Minibinder design against an Actinomycetota LuxR-family regulatory protein

The starting design was an 86-residue helical minibinder that lay against its target, a LuxR-family regulatory protein from Actinomycetota, mainly through its third helix.

Target sequence: MLVLSAYVGQAFATDRLTEREREVLAAMAEGLGNTAIAQRLVVTEGAEYKHIRSIFAKLDLPPDDRADRRVTAVLRYLDAAR

Starting design: SDEGLSEEELEERNRKRVKEALAEAKEEYERFLEENPETATEEDLLRIAKRELRKKGVDANADPAAAAALARVHHEYMRRLRARRA

The predicted pose of the binder on its target:
């Protein structure tokens, strides 16, 4: 039973990622840019960008340029992988 | 010089800049923690790291390599801080 799971609900958001989205997030955690991710996953850059937007939406990371969206997404990936 | 560099070479130079900035940030944070053992927080590490990256022209919000590296450094140090407080 997760204590305070509603208070770190973003951890559950990684469980809602598709398999493809998890692969994209893992590649982001390696520091790969859009082009490198698209090449690794053999998808177009447009499709890769769509995955990233979907990941941010599922993690509740708004399109606010004052938010550290990429850093936060990777932090949640690292926390979930433990 | 930068002229004629491949995208691969540019990414490698960027990774090197990021690594250097974060090494400097870790050194500065360690001194800050040593001088402020009761008040230093994980937000101080983020602030210092972002500042060191900006000194090298890197924005962690826009640069995938910088975002990943910063997140890893932050995660490692927060693990250490929690272990010390326990």
């Amino acid at each position: 039973m997760l204590v305070l799971s509603a208070y770190v609900g973003q951890a559950f958001a990684t469980d809602r990622l598709t398999e493809r989205e998890r692969e994209v997030l893992a590649a982001m955690a390696e520091g790969l840019g859009n082009t490198a991710i698209a090449q690794r996953l053999v998808v177009t850059e447009g499709a890769e960008y769509k995955h990233i937007r979907s990941i941010f939406a599922k993690l509740d990371l708004p399109p606010d340029d004052r938010a550290d969206r990429r850093v936060t997404a990777v932090l949640r990936y690292l926390d979930a992988a433990r | 010089s930068d002229e004629g560099l491949s995208e691969e070479e540019l990414e490698e130079r960027n990774r090197k800049r990021v690594k250097e900035a974060l090494a400097e940030a870790k050194e500065e944070y360690e001194r800050f923690l040593e001088e402020n053992p009761e008040t230093a927080t994980e937000e101080d590490l983020l602030r210092i790291a972002k500042r060191e990256l900006r000194k090298k022209g890197v924005d962690a919000n826009a640069d995938p390599a910088a975002a990943a590296a910063l997140a890893r450094v932050h995660h490692e140090y927060m693990r250490r801080l929690r272990a010390r407080r326990a």

Binder P64, A67, A68, L70, A71, H74 and H75 covered a largely nonpolar patch formed by target A29, G33, R70, V71, V74, L75 and L78. Binder K50 and N61 engaged target D68, while binder R72 hydrogen-bonded to the backbone of target A29. All structures and outcomes here were computed, with each predicted interface scored and nothing measured.

Round 1. A68->E with A71->M lowered predicted affinity sharply. Binder A68 had rested on target A29, and A71 on target V74 and L75, but the variant could not be docked reliably. The larger side chains probably did not fit where the helix lay so close.

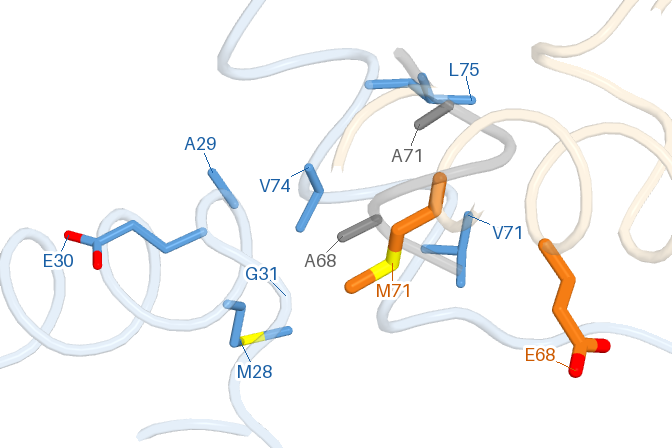
A68->E and A71->M near target A29, V74 and L75, with old side chains gray, new ones orange and target residues blue. Each close-up shows one of several predicted models, with close polar atoms joined by dashes; the text counts only contacts that most of the models share.

Round 2. E43->R with H75->L gave a better predicted binder, and both were kept. Binder L75 gave up the histidine's hydrogen bond to target D79 but packed against target L75, L78 and D79, and binder R79 gained a salt bridge to D79. Position 43 made no lasting contact, so leucine's fit to this nonpolar surface was the likelier cause.

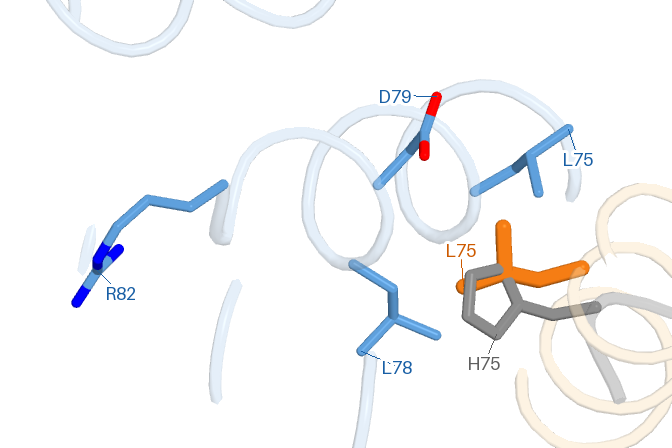
H75->L beside target L75, L78 and D79.

Round 3. N61->D with R82->K was far inferior by the score. Binder N61, in a loop, had grazed target D68 and its neighbors; aspartate there set like charges together, a plausible source of repulsion. Binder K82 lost the arginine's faint contacts, and the binder shifted.

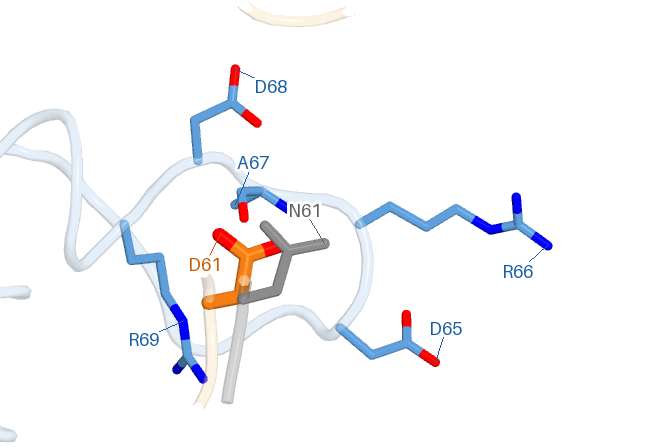
N61->D near target D65, A67 and D68.

Round 4. With E7->D and E11->L, predicted affinity decreased. Neither first-helix position held a contact before or after. Binder A71 lost its packing on target V71, but the contacts did not explain how.

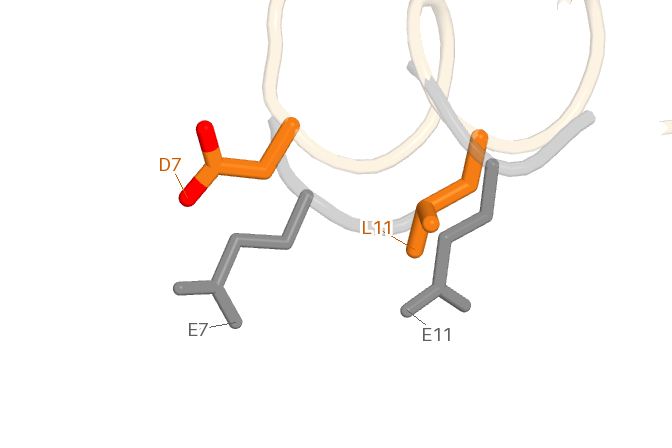
E7->D and E11->L, with the old binder overlaid on the new pose and no target residue near enough to draw.

Round 5. M78->L with R82->D made a poorer predicted binder. Binder position 78 traded a glancing contact with target D79 for packing on target Y7, while position 82 lost its light touch on target V8 and D79. An added negative charge in the region of D79 may have been unfavorable.

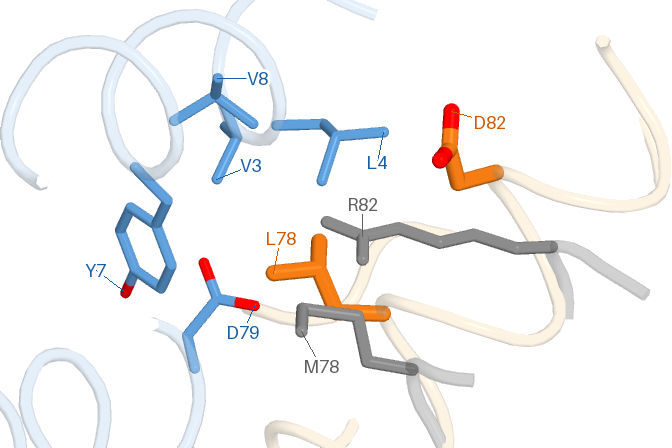
M78->L and R82->D near target Y7, V8 and D79.

Round 6. A67->R, A71->M and R79->L were predicted to destabilize the complex greatly. The binder docked differently: position 67 moved from target R70 and V71 to V74, L75 and L78, and position 71 moved toward target A26, A29 and Y77. Binder L79 could not keep the salt bridge to target D79. Added bulk at the former alanines may have forced the rearrangement.

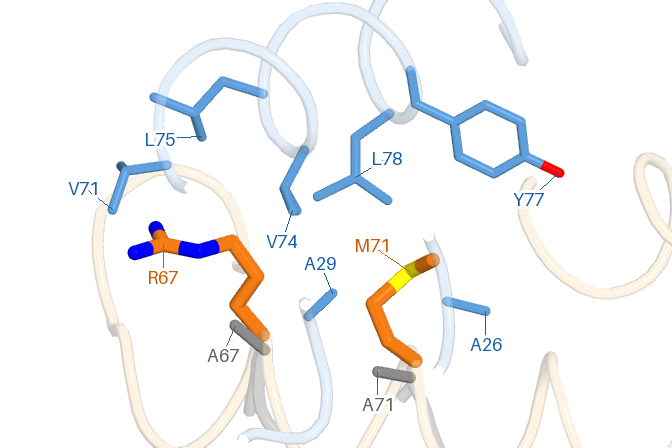
A67->R and A71->M among target A29, V71, V74 and L75, with the old binder overlaid on the new pose.

Round 7. E11->R, A65->E and A67->V increased predicted affinity, and all were carried forward. Binder V67 packed on target R70 and V71 as alanine had, perhaps filling the space more fully. Binder position 65 still only brushed target G31, and position 11 stayed out of contact. No substitution's share was isolated.

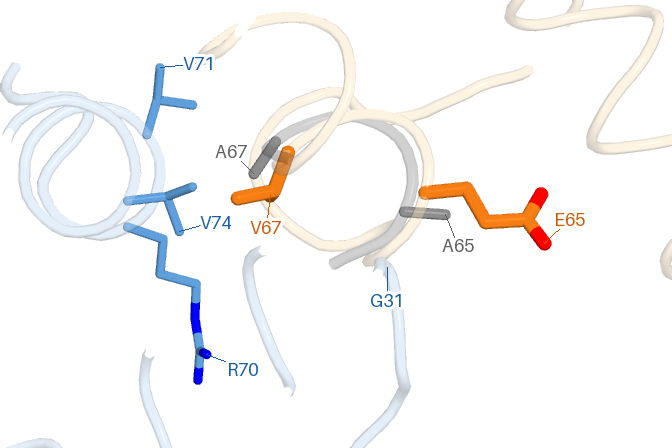
A65->E and A67->V near target G31, R70 and V71.

Round 8. L75->Q with M78->A was much inferior by the score to the best design so far. Binder Q75 still lay on target L75 and L78 and hydrogen-bonded to D79, but A78 no longer reached target L75 as methionine had. Binder R79 lost its salt bridge and A71 its contact with target V71, suggesting a general loosening.

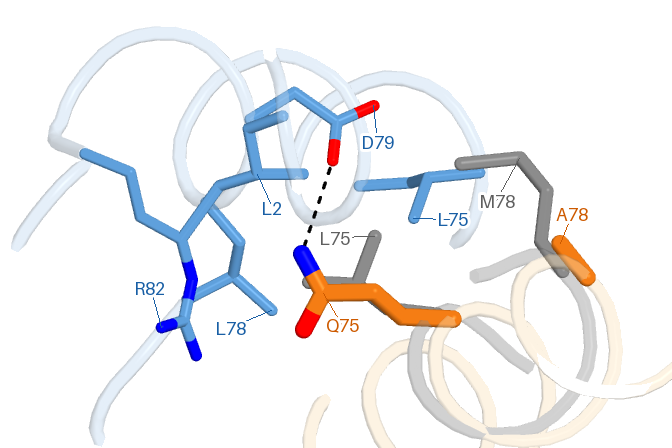
L75->Q and M78->A near target L75, L78 and D79.

Round 9. Predicted affinity fell steeply with E65->S, L70->P and H74->Q. Binder E65 had skimmed target G31, L70 had packed on target V71, and H74 on target L75. No dependable binding mode emerged. Proline, which interrupts a helix's backbone hydrogen bonds, was the likeliest cause.

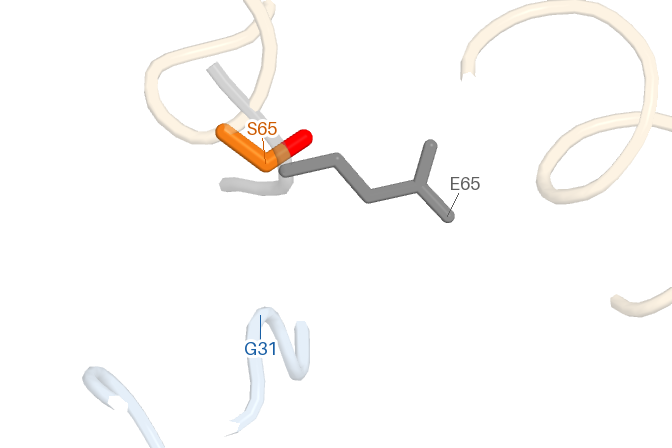
E65->S near target G31, with the variant overlaid on the earlier pose.

Round 10. A68->F, A71->M and R72->E produced a far poorer predicted binder, with no trustworthy placement on the target. As in round 1, both close-packed alanines had grown, which probably crowded target A29, V74 and L75. Glutamate also could not donate the hydrogen bond that binder R72 had made to the A29 backbone.

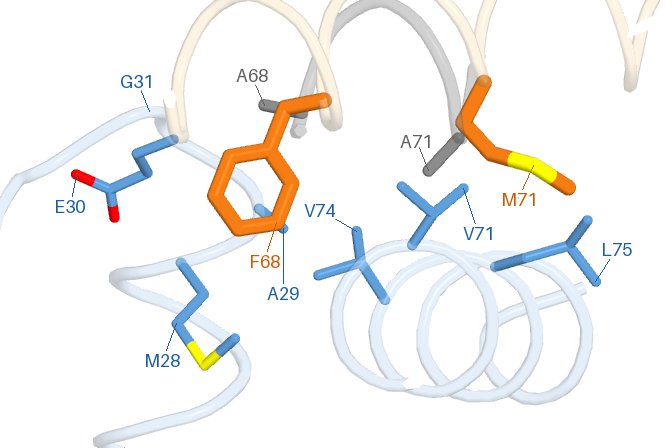
A68->F and A71->M near target A29, V74 and L75, with the variant overlaid on the earlier pose.

Round 11. L70->Y with L75->D was predicted to destabilize the complex severely, and the docking became uncertain. Binder L70 had covered target V71, and binder L75 had covered target L75, L78 and D79. Aspartate would put a charge against leucines and beside another acid, while tyrosine may have been too large.

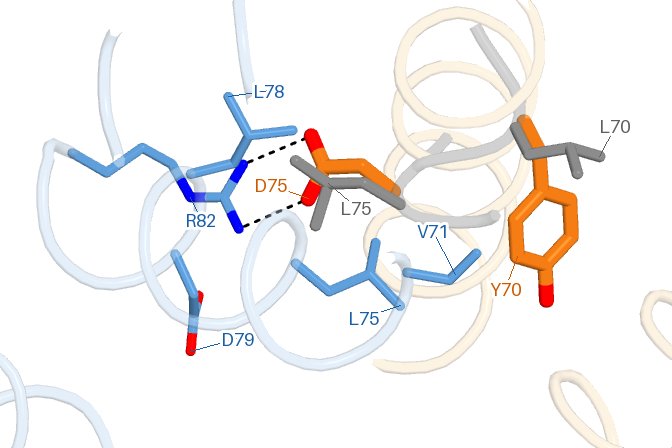
L70->Y and L75->D near target V71, L75, L78 and D79.

Round 12. L75->H with R79->E caused a large decrease in predicted affinity. The restored binder histidine touched the same target residues as leucine. At binder position 79, however, the salt bridge to target D79 became a like-charge pairing, which probably accounted for much of the loss.

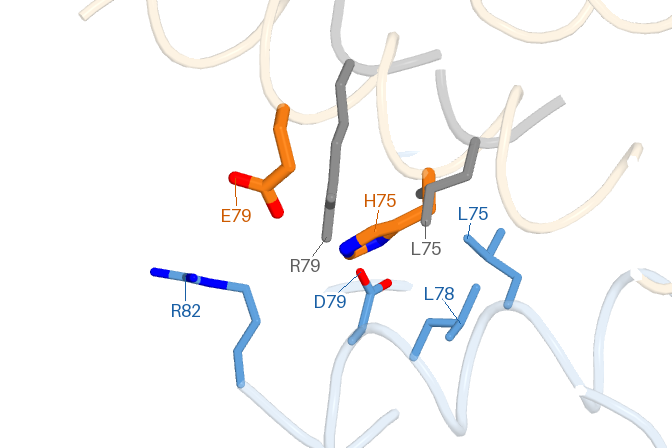
L75->H and R79->E near target L78, D79 and R82.

Round 13. The variant with P64->Q and L70->Y was far inferior by the score. Binder Q64 kept proline's contacts with target L32 and G33, reached G31 and hydrogen-bonded to target R70. Yet binder Y70 scarcely met target V71, and in the shifted complex binder K50 lost its salt bridge to target D68. New hydrogen bonding apparently did not offset these losses.

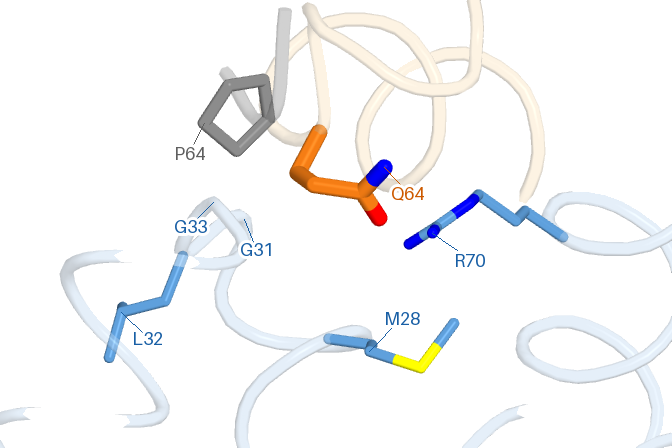
P64->Q near target G31, L32, G33 and R70.

Round 14. V67->I with A71->W gave a much poorer predicted binder that found no convincing position. Binder V67 had packed on target R70 and V71, and A71 on target V71, V74 and L75. Isoleucine added little volume, so tryptophan in the alanine's tight space was the stronger suspect.

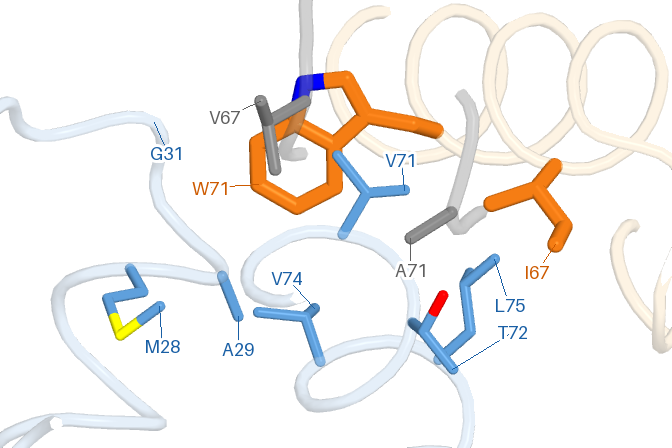
V67->I and A71->W near target V71, V74 and L75.

Round 15. A62->D with H74->V was predicted to stabilize the complex, and this became the best design so far. Binder V74 packed on target L75 as histidine had, while loop position 62 stayed out of contact. Binder L46 gained packing on target V71, and binder R79 a hydrogen bond to the target D79 backbone. The compact, nonpolar valine may have allowed closer seating.

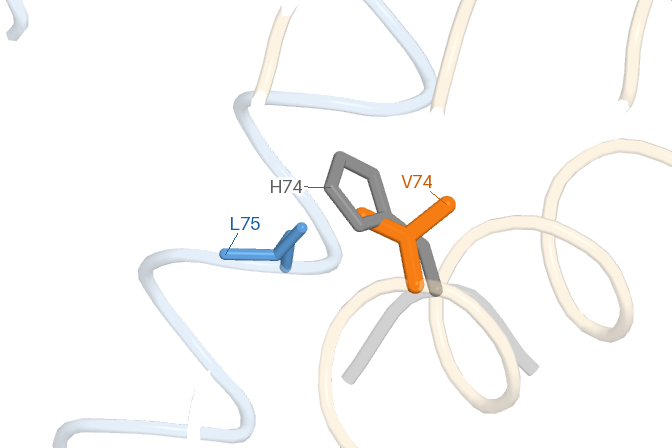
H74->V beside target L75.

Round 16. Predicted affinity decreased with R72->E and R82->Y. Binder E72 stayed on target L78 and paired with target R82, but lost the hydrogen bond to the A29 backbone. Binder Y82 exchanged a salt bridge to target D79 for packing on target Y7, and binder R79 lost its bond to the D79 backbone. The arginines' contacts seemed worth more than their replacements.

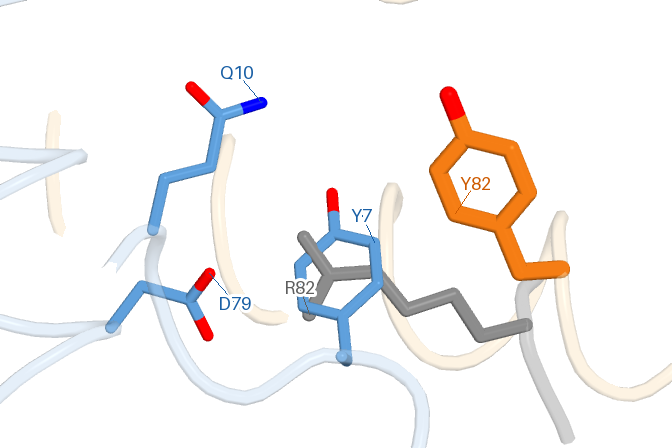
R82->Y near target Y7, Q10 and D79.

Round 17. K50->R with L75->Q left predicted affinity essentially unchanged and was not adopted. Binder R50 preserved lysine's salt bridges to target D65 and D68. Binder Q75 retained only target L78, and binder R79 lost its bonds to target D79. The contacts did not explain why this cost so little, but glutamine alone was probably not behind the drop in round 8.

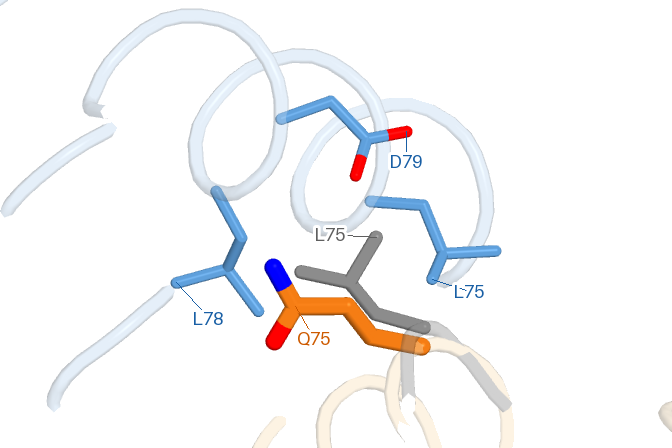
L75->Q near target L75, L78 and D79.

Round 18. E42->M, A68->Y and R72->D were predicted to destabilize the complex heavily, leaving no reliable docked model. Binder E42 had packed on target L75 and formed a salt bridge with target R76, which methionine could not do. Tyrosine probably crowded target A29, and aspartate could not replace binder R72's hydrogen bond to that residue's backbone.

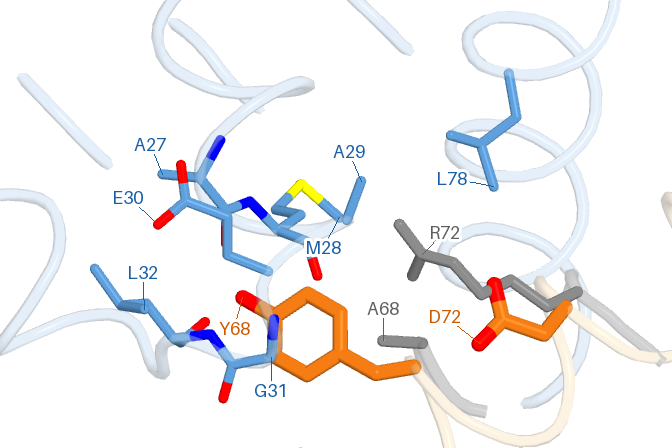
A68->Y and R72->D near target A29, G31 and L78, with the variant overlaid on the earlier pose.

The best design overall came from round 15 and carried E11->R, E43->R, A62->D, A65->E, A67->V, H74->V and H75->L. It was a far better predicted binder than the start, with a confidently modelled interface.

Final design: SDEGLSEEELRERNRKRVKEALAEAKEEYERFLEENPETATERDLLRIAKRELRKKGVDANDDPEAVAALARVVLEYMRRLRARRA

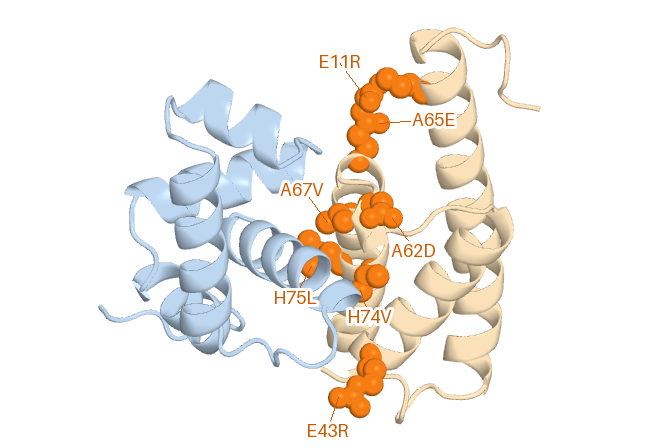
The final complex, with the target pale blue, the binder pale orange and side chains that differ from the start as orange spheres.

The predictions favored a helix with compact nonpolar side chains against target A29, V71, V74, L75 and L78: alanine at binder positions 68 and 71, valine at 67 and 74, and leucine at 70 and 75, although glutamine at 75 was tolerated in one combination. Around this core, they favored a basic binder residue at 50 for target D65 and D68, arginine at 72 for the target A29 backbone, and arginines at 79 and 82 for target D79. Binder E42 paired with target R76, and binder P64 rested on target L32 and G33.

Since substitutions always came in groups, the case for each position remained an inference. The predictions argued against anything larger than alanine at binder 68 or 71, proline or tyrosine at 70, and acidic residues at 61, 72, 75, 79 or 82, most of which lay near the target's aspartates.